# Reading the mutations in a minibinder against a DUF3077 protein

The target is a DUF3077 domain-containing protein from Gammaproteobacteria.

Target sequence: MTLTRADFHEQNQASACTEALRLFEQKAVLQGAWLNWVASQIYTLRPAAYASMVRRELSLLQESSEN

Starting binder sequence: SKIEEYLEILKILKEEYEKNEEKLKKIFSEEDFEKLKSFVYAYYLIVEMGAPTFLPEAYRQNLPEAIRIYKKVKKILN

Structure prediction before any mutation:
């Protein structure tokens, strides 16, 4: 028996939200450099499933701020 | 469109980086090589991770620098 993907998501959701907020908070500081900096930050995250969670949370923050 | 032009530039940069990383590293200044890598990472984020919501902002803020790096890559490899 192996842990499900739902177990992984549940165990890491709070961390991914926190990381996404950290990245998003730097947008005002970094301005034009922000997107490339974010890309480098997410590129280093492991495992890939966690990086995807962080990317998803960040996209949600971005969408809500642009609407 | 300009957005499609930006994506095409990033795609080319990613492909040339993967093919020619060591040559580009030797010829580019450290600063320009880091900028090249940042655009390759941006392609990964936008296209491979499926984050298209970043594309309009990335285009507006980074197109001139992406063009500059693209032209240097083409000069080196052509």
């Amino acid at each position: 028996m192996t842990l499900t993907r739902a177990d992984f998501h549940e165990q890491n959701q709070a961390s991914a939200c926190t990381e996404a907020l950290r990245l998003f908070e730097q947008k005002a500081v970094l301005q034009g450099a922000w997107l490339n900096w974010v890309a480098s930050q997410i590129y280093t995250l492991r495992p890939a499933a966690y990086a995807s969670m962080v990317r998803r949370e960040l996209s949600l923050l971005q969408e809500s701020s642009e609407n | 469109s300009k957005i499609e032009e930006y994506l095409e530039i990033l795609k080319i940069l990613k492909e040339e980086y993967e093919k020619n990383e060591e040559k580009l590293k030797k010829i580019f200044s450290e600063e320009d090589f880091e900028k090249l890598k940042s655009f390759v990472y941006a392609y990964y984020l936008i296209v491979e991770m499926g984050a298209p919501t970043f594309l309009p902002e990335a285009y507006r803020q980074n197109l001139p620098e992406a063009i500059r790096i693209y032209k240097k890559v083409k000069k080196i490899l052509n």

All structures and outcomes here come from computation, not from binding measurements.

## 1. Asn62 to Glu

Changing Asn62 to Glu in the binder's third helix gives a poorer predicted binder, so the starting design stays. Asn62 only grazes the target's Gly32 and Asn36, and the mutant cannot be placed reliably on the target. A charge may be unwelcome beside these neutral residues, though such light contacts explain little.

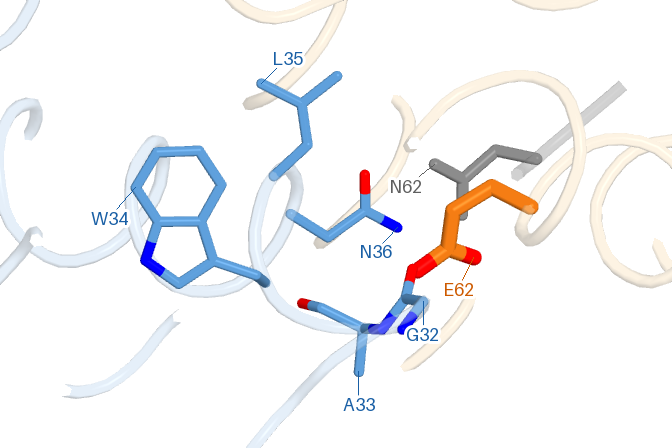
Asn62 to Glu, with the old side chain gray, the new one orange and target residues Gly32 through Asn36 blue. Dashes in these pictures mark polar contacts in a single prediction; only those that persist from model to model count as bonds in the text.

## 2. Leu45 to Phe

With Leu45 to Phe, in helix 2, the mutant is a better predicted binder and becomes the best design so far. Leucine rests against the target's Ala39, while phenylalanine also reaches Val38, Ile42 and Arg55. The larger ring seems to fill a mostly hydrophobic space between target helices, where the aliphatic part of an arginine can serve as a wall.

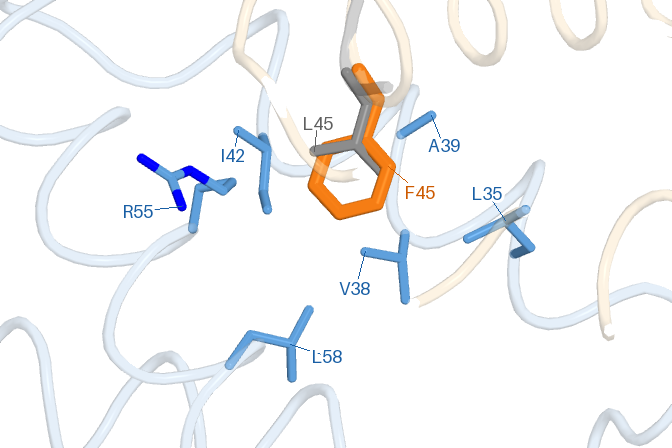
Leu45 to Phe among the target's Leu35, Val38, Ala39, Ile42, Arg55 and Leu58.

## 3. Ala58 to Met

Ala58 to Met, in helix 3, makes a poorer predicted binder than the best design so far and is dropped. The alanine methyl group sits against the target's Leu35, and with methionine the binding mode becomes uncertain. Both side chains are nonpolar, so lack of room is the likelier problem.

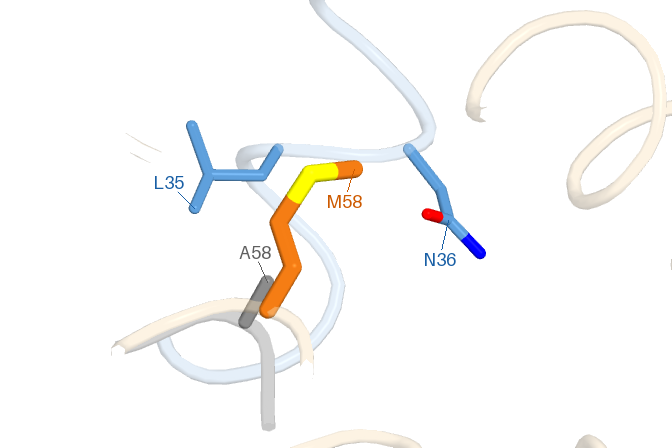
Ala58 to Met beside the target's Leu35 and Asn36.

## 4. Phe45 to Ile

The Phe45 to Ile mutant is a poorer predicted binder, and Phe45 is kept. The ring spans the target's Val38, Ala39, Ile42 and Arg55, whereas isoleucine yields no dependable complex. Together with the leucine result, this suggests that hydrophobicity alone falls short and that the ring's reach and flat shape matter.

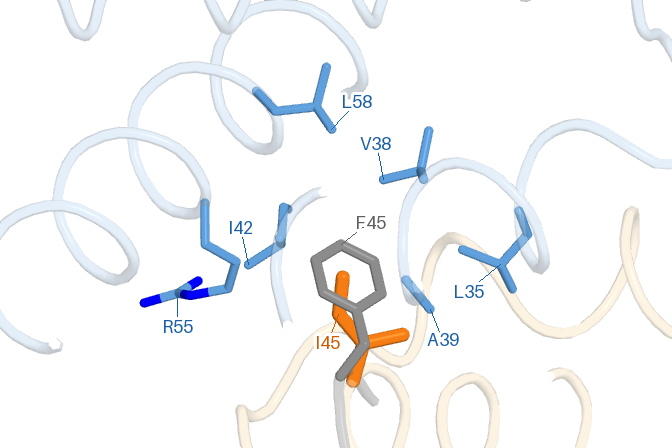
Phe45 to Ile, with target residues including Val38, Ala39, Ile42 and Arg55.

## 5. Ser38 to Asp

Mutating Ser38 to Asp in helix 2 produces a poorer predicted binder, so serine remains. Ser38 lies against the target's Asn36 and hydrogen-bonds to it, while the mutant's placement is unclear. Aspartate is larger, charged and unable to donate a side-chain hydrogen bond, any of which could spoil that pairing.

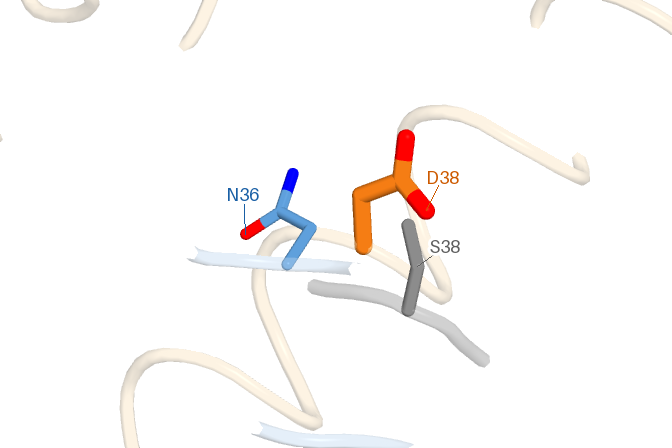
Ser38 to Asp next to the target's Asn36.

## 6. Ala42 to Met

Ala42 to Met, in helix 2, gives a better predicted binder and is carried forward with Phe45. Alanine hardly reaches the target's Asn36 and Ala39, but methionine settles against both and adds Leu35. Its flexible chain plausibly fills a gap.

The surroundings shift too. Binder Tyr44 gains contact with target Ile42, binder Met49 meets target Ser52, and binder Asn62 hydrogen-bonds to target Asn36. Meanwhile binder Ser38 lets go of that asparagine, and binder Glu57 loses its salt bridge to target Lys27.

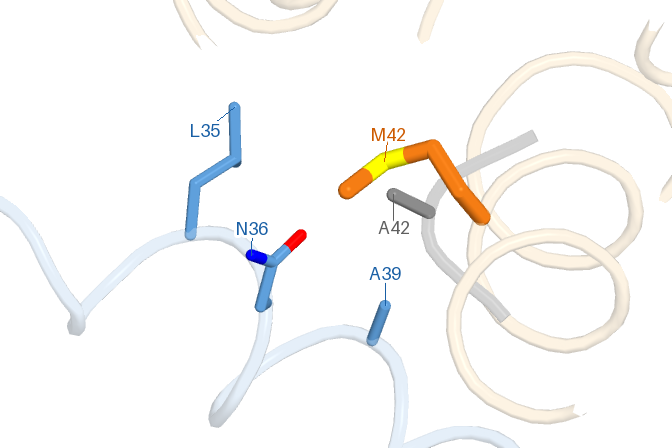
Ala42 to Met with the target's Leu35, Asn36 and Ala39.

## 7. Ala51 to Val

Changing the binder's Ala51 to Val results in a far poorer predicted binder, and alanine stays. It sits in the loop between helices 2 and 3, against the target's Arg55. The valine mutant has no trustworthy docked position, perhaps because a branched side chain crowds the arginine or distorts the turn.

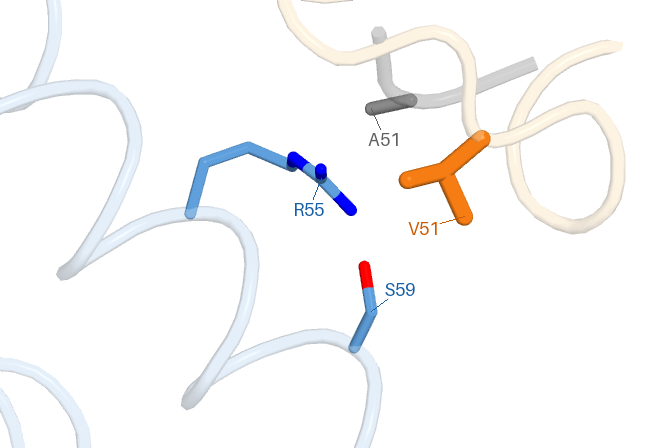
Ala51 to Val, laid onto the earlier design's pose, near the target's Arg55 and Ser59.

## 8. Gly50 to Gln

In the same loop, Gly50 to Gln makes a much poorer predicted binder and is set aside. The glycine backbone hydrogen-bonds to the target's Arg55, and the mutant's interface is too uncertain to read. Glycine allows backbone angles that other residues resist, which this arrangement of the loop may rely on.

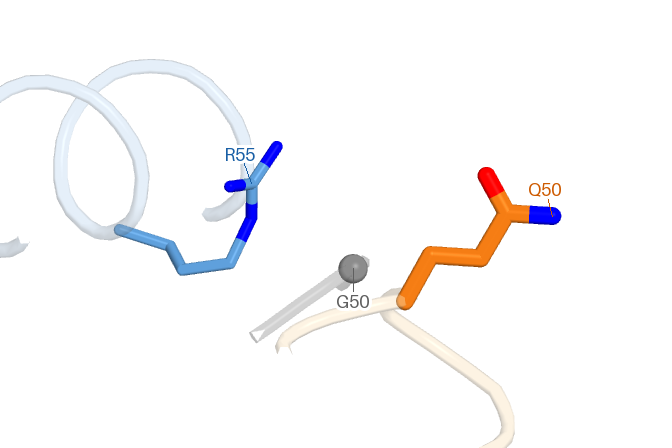
Gly50 to Gln beside the target's Arg55.

## 9. Phe45 to Gln

With Phe45 to Gln, the design is a far poorer predicted binder, so phenylalanine is retained. Its contacts with the target's Val38, Ala39, Ile42 and Arg55 give way to an ill-defined complex. A polar amide would probably fill this space badly and find few hydrogen-bond partners to replace the water it sheds.

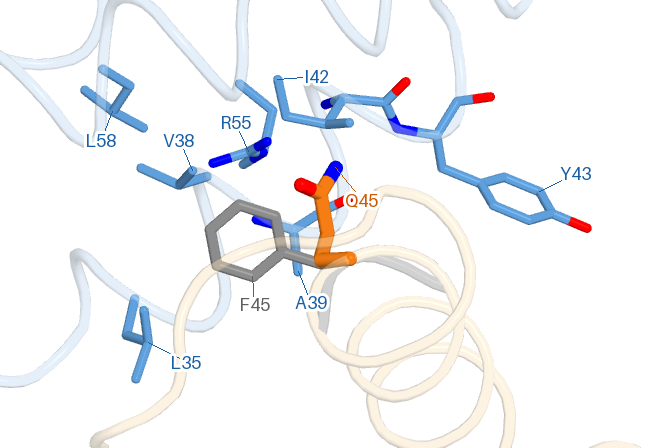
Phe45 to Gln, overlaid on the earlier design's pose, with target residues including Val38, Ala39, Ile42 and Arg55.

## 10. Tyr44 to Phe

The Tyr44 to Phe mutant is a much poorer predicted binder and is not kept. From helix 2, the tyrosine leans on the target's Ile42 and Tyr43. Removing just its hydroxyl leaves the binder without a convincing placement. No hydrogen bond from that group to the target is seen, so the contacts do not explain the large effect.

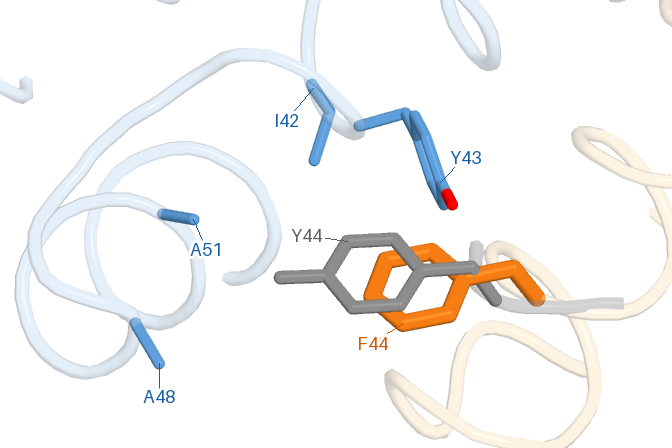
Tyr44 to Phe near the target's Ile42, Tyr43, Ala48 and Ala51.

## 11. Met42 to Ile

Met42 to Ile yields a far poorer predicted binder, leaving methionine in place. Met42 lies across the target's Leu35, Asn36 and Ala39, while the mutant does not dock with any certainty. Isoleucine carries its bulk close to the backbone. Since alanine also does less well, the site appears to prefer a long, unbranched chain.

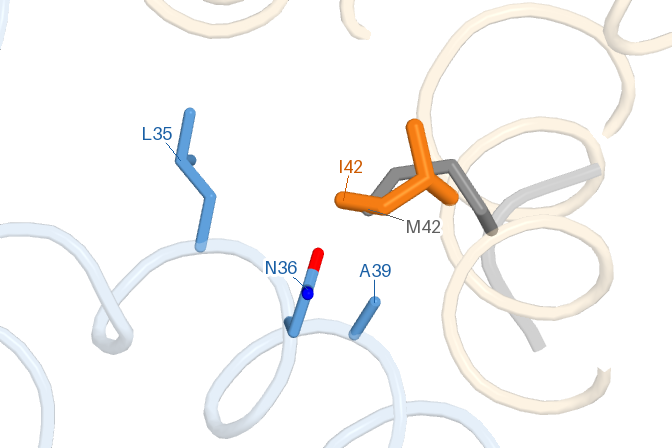
Met42 to Ile with the target's Leu35, Asn36 and Ala39.

## 12. Glu57 to Phe

Mutating Glu57 to Phe in helix 3 gives a much poorer predicted binder, and the mutation is discarded. In the best design so far, Glu57 contacts the target's Leu35. A ring might seem a natural partner for leucine, yet no reliable complex emerges. It may be too bulky, or the position may need to stay polar.

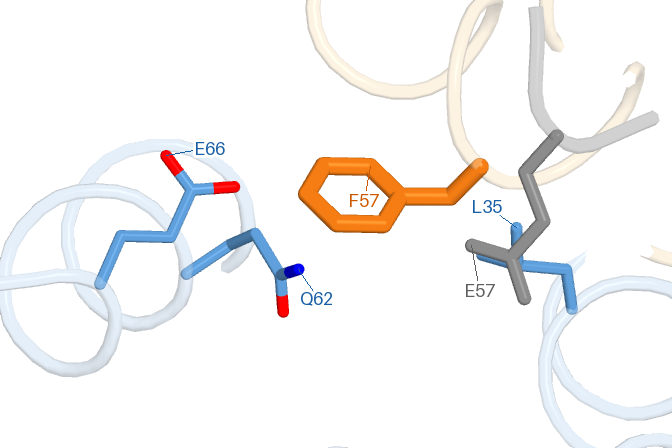
Glu57 to Phe near the target's Leu35, Gln62 and Glu66.

## 13. Glu57 to Lys

The Glu57 to Lys mutant is a far poorer predicted binder, so glutamate stays. Lysine could in principle keep the contact with the target's Leu35 and pair with its nearby Glu66, but the binding mode is unresolved. Both replacements point to a preference for glutamate itself, which the Leu35 contact alone cannot account for.

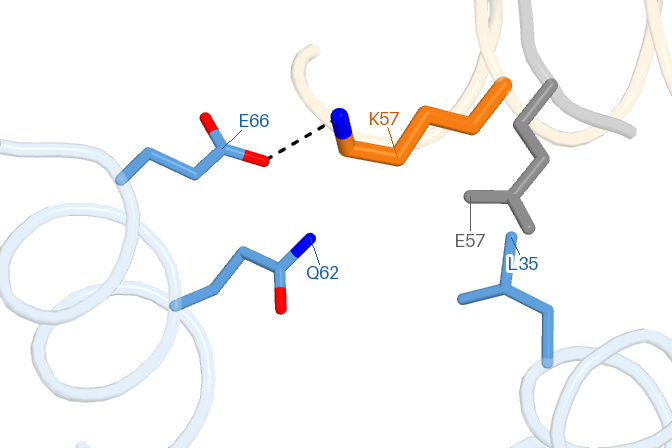
Glu57 to Lys with the target's Leu35, Gln62 and Glu66.

## 14. Asn62 to Lys

Asn62 to Lys makes a poorer predicted binder and is left behind. The asparagine now hydrogen-bonds to the target's Asn36, whereas lysine only brushes that residue. With both glutamate and lysine faring worse here, a compact neutral amide looks like a better partner than a longer side chain of either charge.

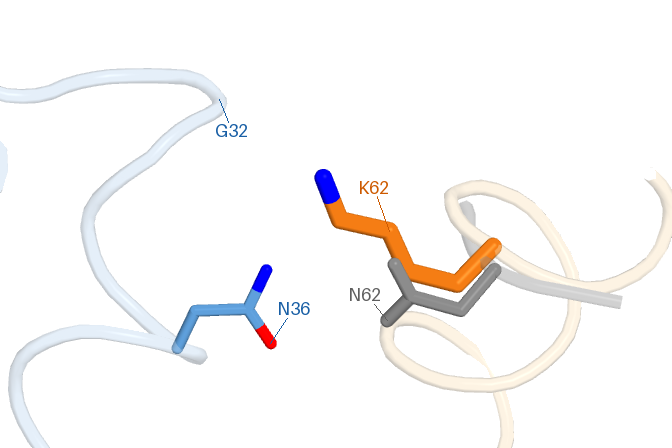
Asn62 to Lys beside the target's Gly32 and Asn36.

## 15. Gln61 to Leu

Changing Gln61 to Leu in helix 3 gives a better predicted binder, and Leu61 joins Met42 and Phe45. Glutamine hydrogen-bonds to the backbone of the target's Gly32. Leucine gives up that bond and only skims Gly32 and Asn36, so the contacts offer no clear reason for the gain. Its helix-forming tendency or lower cost of shedding water may help.

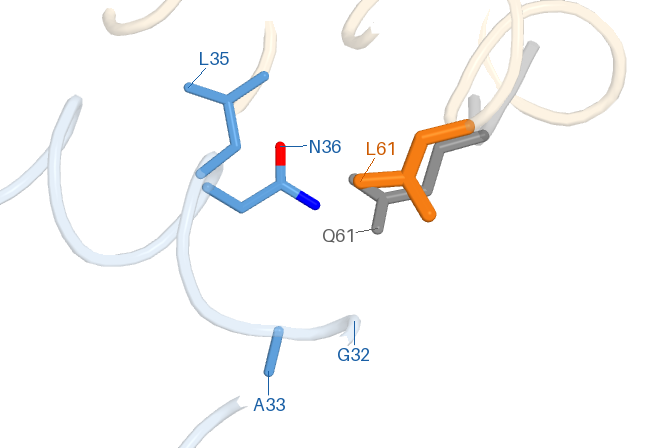
Gln61 to Leu near the target's Gly32, Ala33, Leu35 and Asn36.

## 16. Pro52 to Tyr

With Pro52 to Tyr, at the start of helix 3, the mutant is a better predicted binder and becomes the best design so far. Neither residue touches the target consistently. Elsewhere, binder Met49 loses contact with target Ile42, and binder Gly50 loses its backbone hydrogen bond to target Arg55. The benefit is presumably indirect, perhaps from the adjoining loop relaxing once proline's rigid ring is gone.

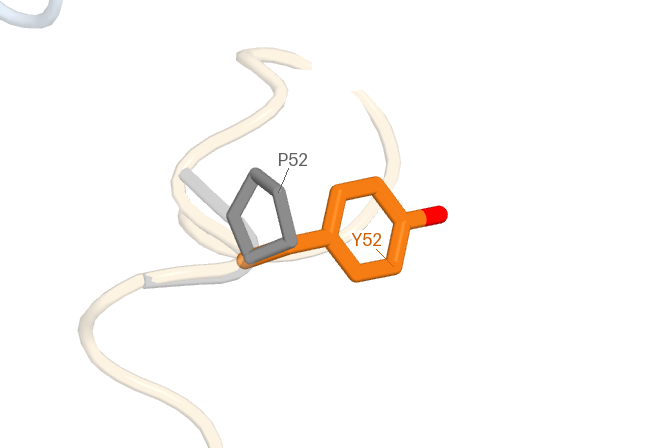
Pro52 to Tyr, with no target residue close enough to draw.

## 17. Gly50 to Glu

The Gly50 to Glu mutant is about as good a predicted binder as the best design so far, which keeps its glycine. Either residue makes only glancing contact with the target's Arg55, so there is no evident salt bridge, although binder Leu61 gains contact with target Leu35.

The loop may be more tolerant now that the Gly50 hydrogen bond is already gone. However, both side chain and background differ from the glutamine mutant, so the cause of the contrast is open.

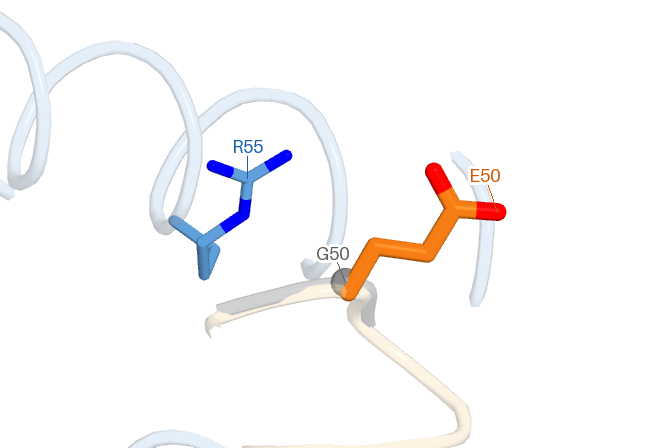
Gly50 to Glu next to the target's Arg55.

## 18. Phe54 to Leu

Phe54 to Leu, in helix 3, produces a far poorer predicted binder and is dropped. The ring nestles against the target's Trp34, Leu35 and Gln62, and with leucine the binder's position becomes doubtful. A smaller aliphatic group probably cannot cover that surface or match a ring's interaction with tryptophan.

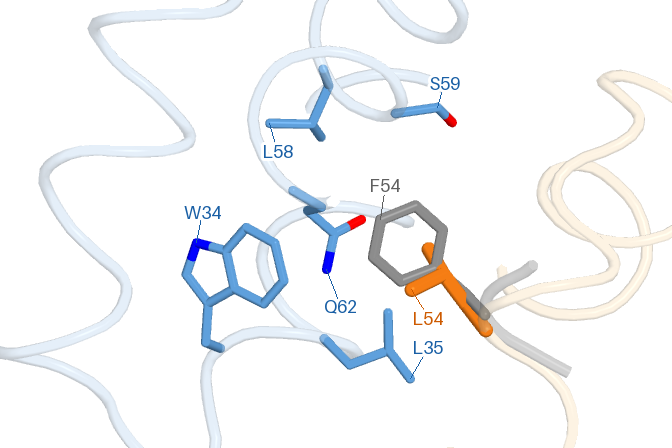
Phe54 to Leu among the target's Trp34, Leu35, Leu58, Ser59 and Gln62.

## 19. Tyr44 to Arg

Mutating Tyr44 to Arg makes a much poorer predicted binder, so tyrosine is kept. Tyr44 contacts the target's Ile42 and Tyr43, while arginine holds only Tyr43. Binder Met49 regains target Ile42 but leaves target Ser52, and binder Phe45 loses a contact with target Leu58. A flexible, charged chain seems a poor substitute for the ring and may unsettle the neighboring packing.

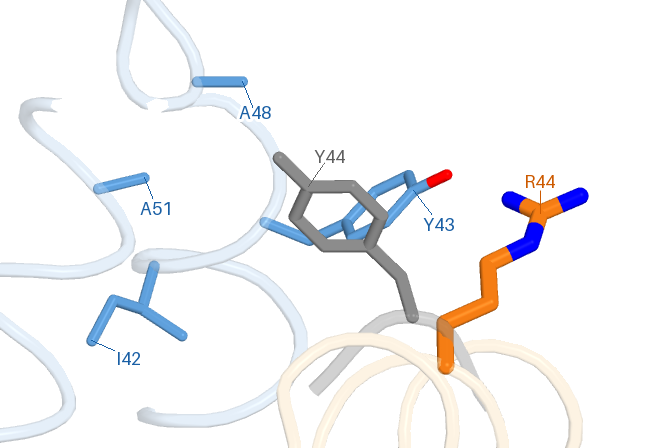
Tyr44 to Arg near the target's Ile42, Tyr43, Ala48 and Ala51.

## The final design

The best design overall is mutant 16, which combines Ala42 to Met, Leu45 to Phe, Pro52 to Tyr and Gln61 to Leu. It is a far better predicted binder than the start, and its interface is modelled with confidence.

Final binder sequence: SKIEEYLEILKILKEEYEKNEEKLKKIFSEEDFEKLKSFVYMYYFIVEMGAYTFLPEAYRLNLPEAIRIYKKVKKILN

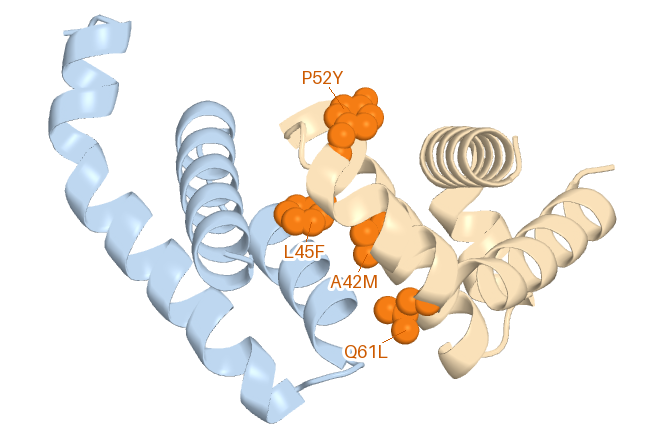
The whole final complex, with the target pale blue, the binder pale orange and the side chains that differ from the start as orange spheres.

## What this target wants from a binder

The predictions favor a closely fitted hydrophobic face on binder helix 2. Position 45 does best with an aromatic ring, which ends up among the target's Leu35, Val38, Ala39, Ile42, Arg55 and Leu58. Position 42 prefers a long, flexible methionine over the target's Leu35, Asn36 and Ala39. Position 44 favors tyrosine, hydroxyl included, against the target's Ile42 and Tyr43. Binder Tyr41 covers target Ala39, Ser40 and Tyr43, and binder Met49 meets target Ala51, Ser52 and Arg55, though neither position is varied here.

On binder helix 3, the predictions favor aromatic Phe54 beside target Trp34, Glu57 and a small Ala58 near target Leu35, and neutral Asn62 hydrogen-bonded to target Asn36. Tyrosine at 52 and leucine at 61 help despite having little or no direct contact.

The computed results argue against aliphatic replacements for the binder's Phe45 and Phe54, a polar residue at 45, beta-branching at 42 or 51, extra bulk at 58, a ring or positive charge at 57, and the charged residues tried at 38, 44 and 62. Glycine remains a safe predicted choice at 50, although glutamate is tolerated there in the final design.